A tryptophan on a loop, with arginines and histidines nearby, marked the binding site on this target, a site-specific integrase from Sphingomonadaceae. The sequence used may represent just one domain of the protein.

Target sequence: MRWLTRAQADRLLQELPPHQQDLMLFALATGLRQGNIKSLTWDQVDFSRRIVTIEHGDTKNNEALGVPLNDLAISVLERQRGKQCEHVFTYAGRPIGQVNTKHWRAALKRAGITDFRWHDLRHTWASWLRQNDVPTWVLQELGGWKSETMVRRYAHMSVKHLQPYADQLIFEGKLGHTAPERETAGQGHKNGHSESPFRLKLVAGTDLST

Starting 65-residue minibinder: MTEREMVQEILAIFREELAEIKKQLAEGKLSQEDFEQKEFLLELAAEEAQEKHPKYEDLFEAYRQ

Folding the sequences together gives this model.
Amino acid sequence: MRWLTRAQADRLLQELPPHQQDLMLFALATGLRQGNIKSLTWDQVDFSRRIVTIEHGDTKNNEALGVPLNDLAISVLERQRGKQCEHVFTYAGRPIGQVNTKHWRAALKRAGITDFRWHDLRHTWASWLRQNDVPTWVLQELGGWKSETMVRRYAHMSVKHLQPYADQLIFEGKLGHTAPERETAGQGHKNGHSESPFRLKLVAGTDLST
Amino acid sequence: MTEREMVQEILAIFREELAEIKKQLAEGKLSQEDFEQKEFLLELAAEEAQEKHPKYEDLFEAYRQ
Repeated sequence: MRWLTRAQADRLLQELPPHQQDLMLFALATGLRQGNIKSLTWDQVDFSRRIVTIEHGDTKNNEALGVPLNDLAISVLERQRGKQCEHVFTYAGRPIGQVNTKHWRAALKRAGITDFRWHDLRHTWASWLRQNDVPTWVLQELGGWKSETMVRRYAHMSVKHLQPYADQLIFEGKLGHTAPERETAGQGHKNGHSESPFRLKLVAGTDLST
Repeated sequence: MTEREMVQEILAIFREELAEIKKQLAEGKLSQEDFEQKEFLLELAAEEAQEKHPKYEDLFEAYRQ
């Protein structure tokens, strides 16, 4: 699996000319494939809703994909305004033709980066989100991966193993009668009610790993 | 079901998807680049699952073989 650290990405950006910096930054901010970036038109950009719509035929299932734009993506788009009336990304007034240029490869060499391809920017985007604990099913939605059944089945299985613990939480549902008092189950780490999955851990005494 | 059995079922889901995308690649229904993208998502999902089930590293190592 090939992706860049933040330090490597910074070094690569320093070696690139401004128009290639903007292409790389937009790829890292959105996870869009190079074909979608190169063909992007202003008609696909909605600044007020902060989304880009990827048209059918640009995705593997020919379905429209709405891609959210973070502040970095917006800043890149703002830098392109006024350069060309139809296409977002241009060079010398023309749509971008190539991203894997001699300058790109030379910049990689100057940055000391090996075995890295332009489409590995999408892997870098996904890896950075995973490092921030973004679930893979969210990555699938953000990236428009149309292999929907695997990630959904995996996410469903992860929730399914929690069902026995959730059932314990509502076991004594009668009002005021038989609220369970489990002194051993309620041991010394009972500290409040608002923690995310607090009751699940307390009833089980451990998470899935113990 | 035990945690081990659950991890085995999760990995079976990943193997099924891997087999399916390999079949699609061989049939010409999936480009090499798209195969690599889907394979990468599987790798991320396996890493995520391993983080949630650290006691079963042997199962995840076998899956990656």

All structures and outcomes described here were computed, not measured. In the starting complex, the binder's second helix lay against that tryptophan, Trp145, and reached the target's Arg122, His123 and Arg130. Its first helix covered the target's Met150, Tyr154 and Met157. Each mutant was made from, and compared with, the best design so far, called the incumbent.

## Mutant 1: positions 41, 48 and 54

Once Leu41→Asn/Glu48→Tyr/Pro54→Thr was introduced, the binder was predicted to hold the target far more loosely. No reliable binding orientation emerged. Binder Leu41 had rested against the target's Gln140, Trp145 and Val151, while Glu48 had formed a salt bridge with target Arg130 and hydrogen bonds with Thr136 and Tyr154. Binder Pro54 had no consistent contact. Losing both a hydrophobic anchor and a charged one plausibly explained the result, though their shares could not be separated. The incumbent stayed.

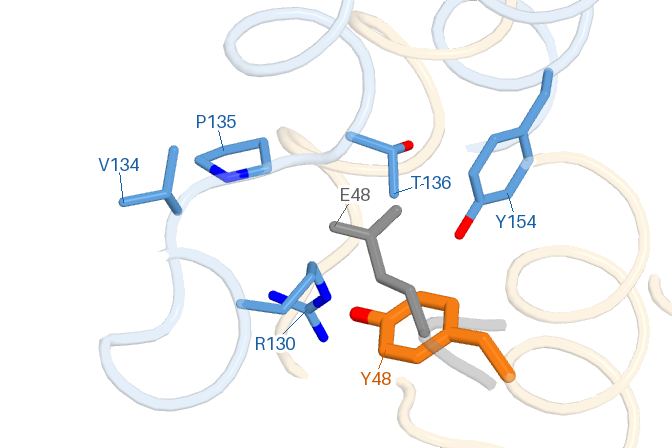
Glu48→Tyr is overlaid on the earlier design's pose near target Arg130, Thr136 and Tyr154, with the old side chain gray, the new one orange and target residues blue. Dashes in these pictures mark polar contacts in a single prediction; the description keeps to bonds found in a majority of the models.

## Mutant 2: positions 38, 49 and 55

Taken as a set, Lys38→Val/Ala49→Val/Lys55→Asn appeared roughly neutral for predicted binding. Binder Lys38 had touched target Ser147, and Ala49 had met target Tyr154 through packing and a backbone hydrogen bond. Neither valine kept a stable contact, and position 55 had none in either form. A few hydrophobic contacts elsewhere also lapsed, suggesting that this interface could spare some packing. The substitutions were not kept.

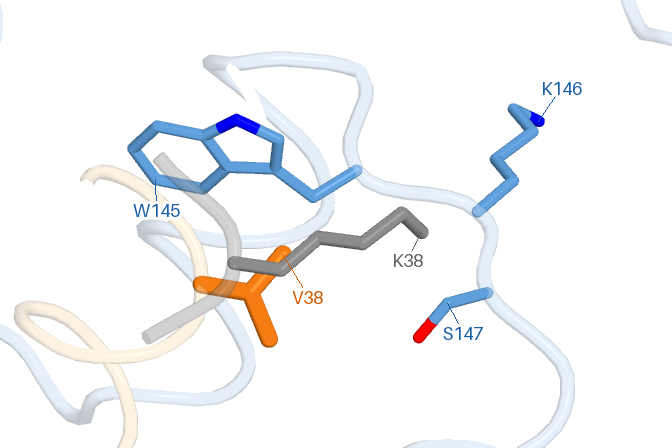
Lys38→Val is shown with target Trp145, Lys146 and Ser147.

## Mutant 3: position 40

According to the model, Phe40→Tyr probably enhanced recognition of the target. The phenylalanine, on the second helix, had lain against the target's Met1 and His123. Tyrosine preserved both contacts and added a hydrogen bond to target Ser127. The gain likely came from its hydroxyl, which reached a polar partner without sacrificing the ring's packing. This mutant became the incumbent.

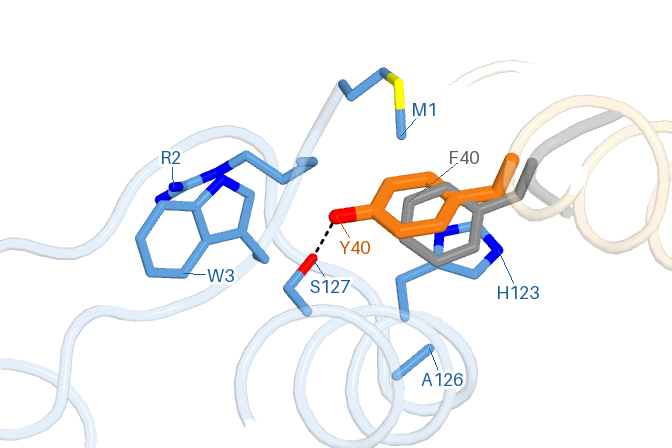
Phe40→Tyr is shown with target Met1, His123 and Ser127.

## Mutant 4: position 44

The computed affinity of the Leu44→Ile mutant was lower than the incumbent's. Leucine had touched the target's Met1, Ala126 and Arg130, whereas isoleucine reached only Arg130. Nearby, binder Ala45 lost contact with target Thr136, and binder Glu48 lost its salt bridge to Arg130. Isoleucine branches closer to the backbone than leucine, and that shape apparently fitted less well despite being similarly hydrophobic. Leu44 was retained.

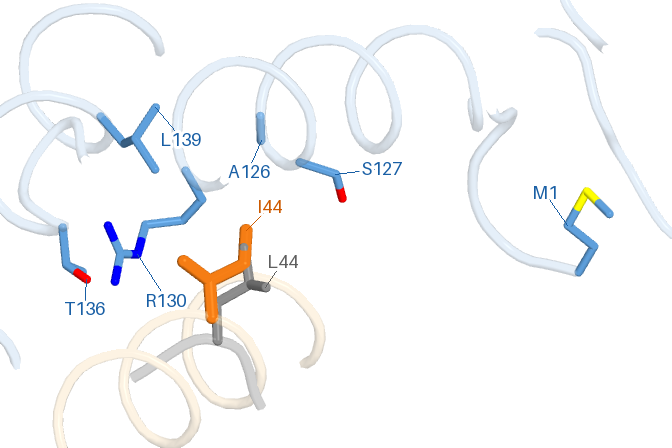
Leu44→Ile is shown with target Met1, Ala126, Arg130 and Thr136.

## Mutant 5: position 6

Applied to this binder, Met6→Asn was predicted to be detrimental to binding. The methionine, on the first helix, had packed against the target's Met157 and His161, and asparagine kept only the histidine contact. Binder Ile10 also parted from Met157, and binder Gln37 lost a hydrogen bond to target Arg33. A short polar amide was probably a poor cover for the nonpolar Met157. The incumbent was unchanged.

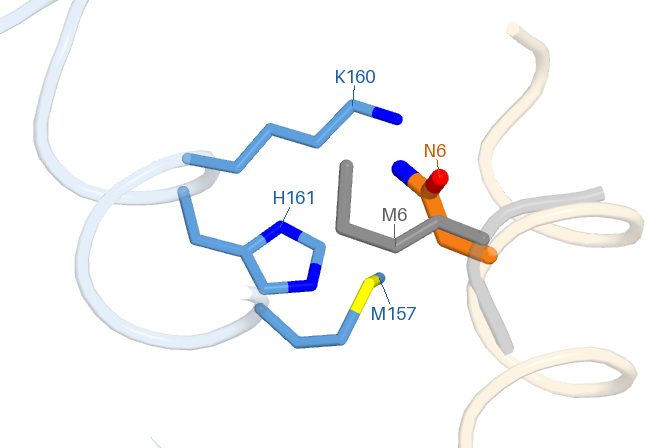
Met6→Asn is shown with target Met157, Lys160 and His161.

## Mutant 6: positions 16, 44 and 48

For this binder, Glu16→Met/Leu44→Phe/Glu48→Met greatly hindered predicted binding. The model could not place the mutant with confidence. The substitutions removed the acids that had paired with target Arg153 and Arg130, and put a bulky ring where Leu44 had fitted beside target Ala126. Any of these could have contributed, although both mutants lacking binder Glu48 had now fared very poorly. The mutant was discarded.

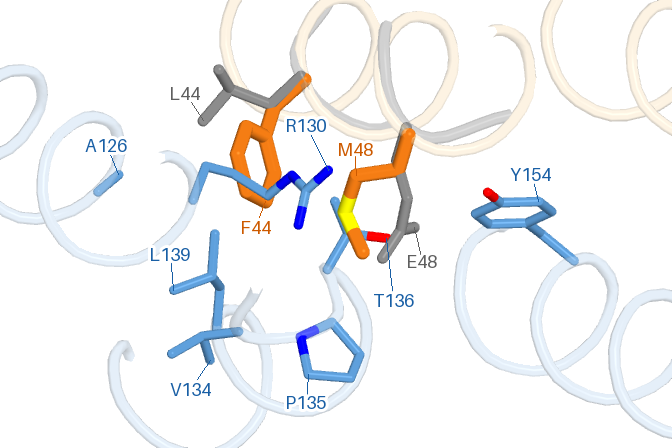
Leu44→Phe and Glu48→Met are overlaid on the earlier design's pose near target Ala126, Arg130, Thr136 and Tyr154.

## Mutant 7: position 43

With Glu43→Ala in place, the binder was expected to grip the target more tightly. Both glutamate and alanine touched only target Met1, so the contacts did not explain the gain. Alanine favors helices and may have steadied the second helix while removing a charge that had no partner on the target. The substitution was carried forward.

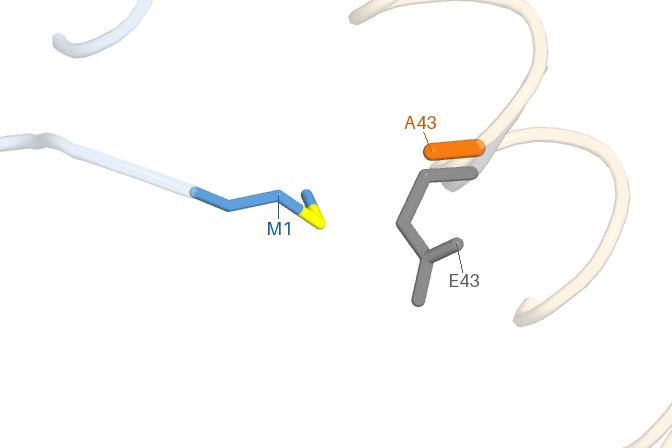
Glu43→Ala is shown with target Met1.

## Mutant 8: positions 16, 41 and 47

Taken together, Glu16→Asp/Leu41→Glu/Glu47→Asp appeared to disfavor binding strongly in the prediction. No dependable arrangement of the complex was found. In the incumbent, binder Glu16 and Glu47 only grazed the target, at Thr149 and Met1 respectively, whereas Leu41 sat against target Leu139 and Trp145. Placing a charge among those hydrophobic groups was the likeliest cause, consistent with the earlier mutant carrying Asn41, but neither mutant isolated the position. The incumbent stood.

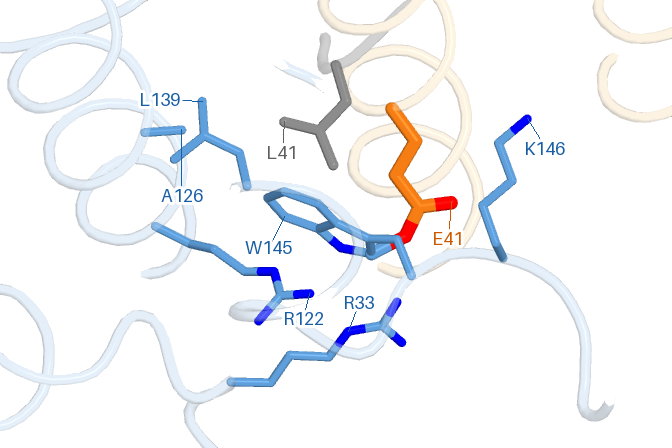
Leu41→Glu is shown with target Arg122, Ala126, Leu139 and Trp145.

## Mutant 9: position 33

The model indicated that Glu33→Arg probably impaired recognition severely. Binder Glu33 had touched target His119, near the target's Arg33 and Arg122. With arginine there, the binder had no well-defined placement. Repulsion from this basic patch, perhaps compounded by the longer side chain, was a reasonable explanation. The glutamate was kept.

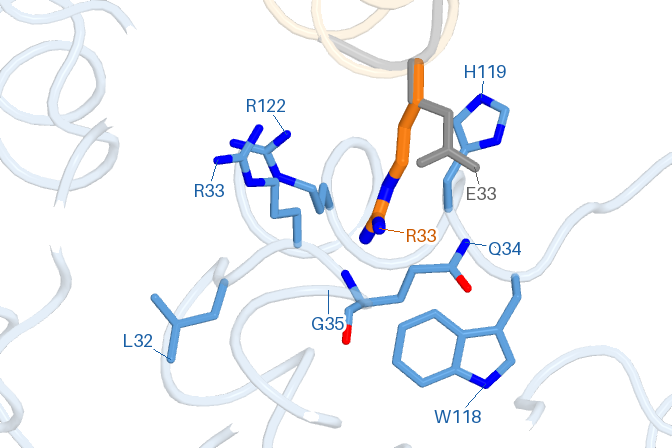
Binder Glu33→Arg is overlaid on the earlier design's pose near target Arg33, His119 and Arg122.

## Mutant 10: position 37

The Gln37→Asp mutant's modelled affinity was far higher than the incumbent's. Glutamine had leaned on target Arg122 and hydrogen-bonded to His123. Aspartate kept those interactions and formed salt bridges with the target's Arg33 and Arg122. It also hydrogen-bonded to target His119 and engaged Trp145 through packing and a backbone hydrogen bond. Binder residues 33, 38 and 47 gained contacts too.

A compact carboxylate seemed well matched to this cluster, since it could accept several hydrogen bonds while offsetting positive charge that a neutral amide could not. This mutant became the incumbent.

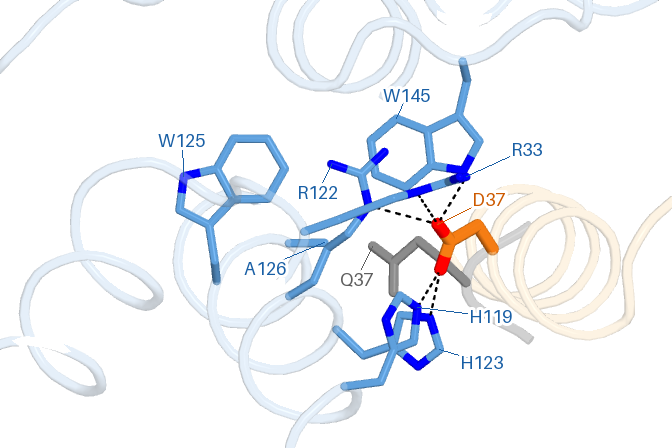
Gln37→Asp is shown with target Arg33, His119, Arg122, His123 and Trp145.

## Mutant 11: position 6

In this background, Met6→Leu was predicted to be about neutral for binding. Leucine packed against target Met157 just as methionine had. Set beside the asparagine result, this suggested that the position needed a sizeable nonpolar side chain, though not methionine specifically. Met6 remained.

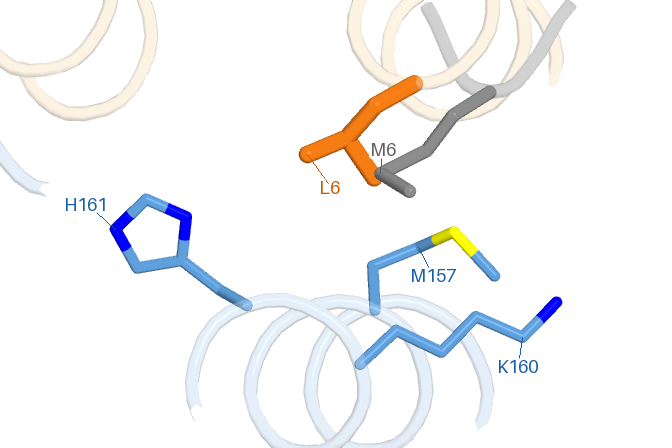
Met6→Leu is shown with target Met157, Lys160 and His161.

## Mutant 12: position 42

For this binder, Leu42→Ile made little difference to computed binding. Leucine had rested on target Met150, which isoleucine only brushed, while binder Leu41 gained a contact with target Thr136. These small changes may have offset each other. The same exchange had been costly at position 44, so its effect evidently depended on the surroundings. The incumbent was retained.

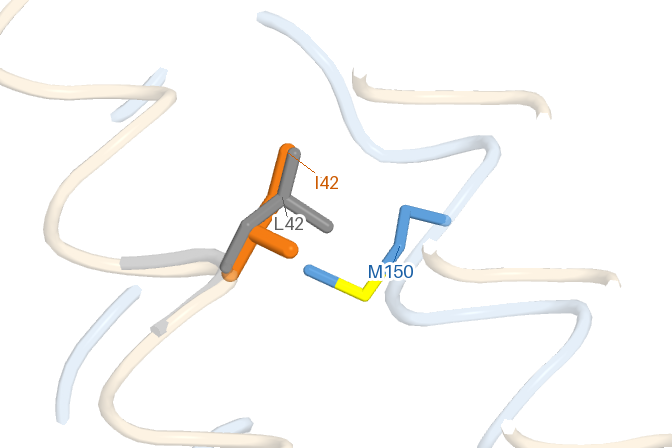
Leu42→Ile is shown with target Met150.

## Mutant 13: position 52

Once Lys52→His was made, the binder was predicted to bind much as before. The lysine, late in the second helix, had lain against target His161, and histidine made only glancing contact with that residue and target Tyr154. The position probably contributed little, and the substitution was not adopted.

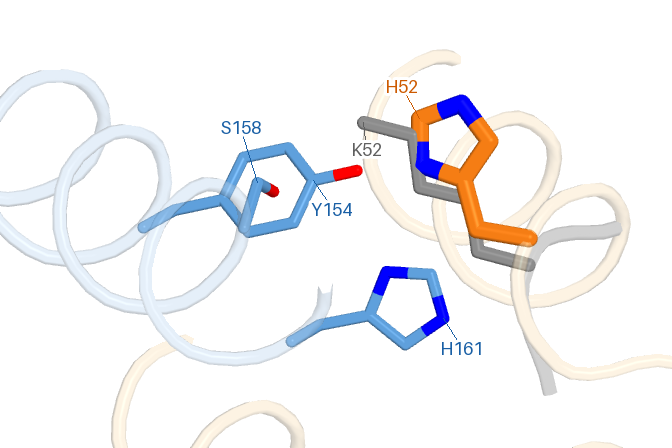
Lys52→His is shown with target Tyr154, Ser158 and His161.

## Mutant 14: positions 38, 42 and 57

As a group, Lys38→Ser/Leu42→Ile/Glu57→Lys appeared to favor binding in the model. Binder Lys38 had hydrogen-bonded to the backbone of target Lys146, and serine bonded to target Ser147 instead. Ile42 again only skimmed target Met150, and position 57, on the third helix, had no lasting contact. Binder Glu17, Asp34 and Tyr40 gained packing against the target's Ser147, Lys146 and Trp145 respectively, although Asp37 lost its backbone bond to Trp145.

A small, uncharged serine may have let this target loop nestle closer. Ile42 had been neutral alone, but the other two substitutions were never tested singly, so the credit remained uncertain. All three were carried forward.

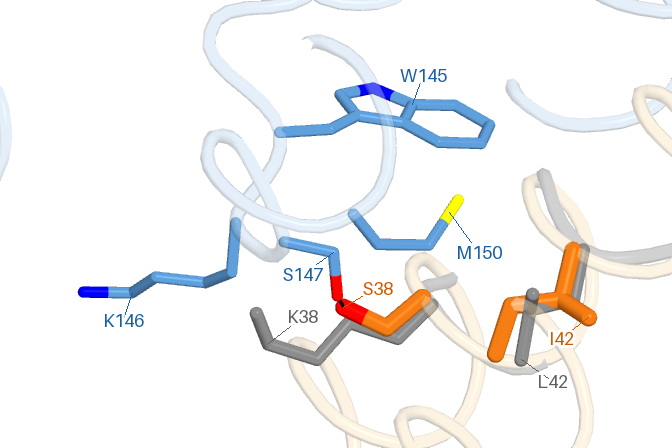
Lys38→Ser and Leu42→Ile are shown with target Trp145, Lys146, Ser147 and Met150.

## Mutant 15: position 33

By the model's account, Glu33→Asp probably left recognition intact. The shorter aspartate still touched target His119 but gave up the packing and salt bridge that glutamate had made with target Arg33. That particular bridge thus seemed dispensable, and the contrast with arginine suggested that negative charge suited the position without needing exact reach. The incumbent was kept.

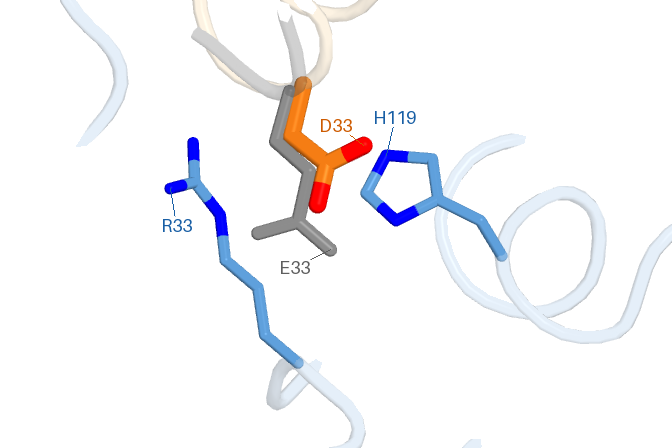
Binder Glu33→Asp is shown with target Arg33 and His119.

## What the target favored

The best design was mutant 14, which carried Gln37→Asp/Lys38→Ser/Phe40→Tyr/Leu42→Ile/Glu43→Ala/Glu57→Lys. Its interface was modelled with confidence, and its predicted binding was far better than the starting design's.

Final sequence: MTEREMVQEILAIFREELAEIKKQLAEGKLSQEDFEDSEYLIALAAEEAQEKHPKYKDLFEAYRQ

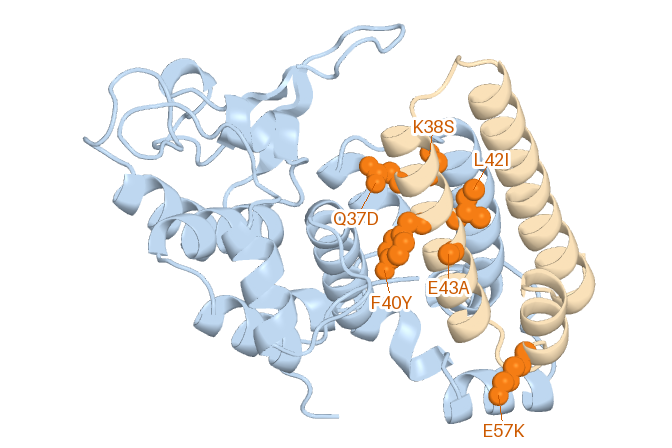
The whole final complex is shown with the target pale blue, the binder pale orange and the side chains that differ from the start as orange spheres.

The predictions favored a second helix that presented acids to the target's arginines, with hydrophobic side chains in between. Binder Asp37, facing target Arg33, His119, Arg122 and His123, gave the largest gain, and either acid served at position 33. Binder Glu48 appeared to secure the other end at target Arg130, Thr136 and Tyr154, although it was never changed alone.

Between these acids, the predictions favored tyrosine at 40 to reach target Ser127, leucine at 41 against Trp145 and leucine at 44 beside Ala126. Alanine was preferred at 43, and possibly serine at 38. On the first helix, methionine or leucine at 6 covered target Met157, while the untested Ile10, Ile13 and Phe14 lined the same target helix. The changes to avoid were arginine at 33, isoleucine at 44 and asparagine at 6 and, on the evidence of combined mutants, a polar or charged residue at 41 or loss of the acid at 48.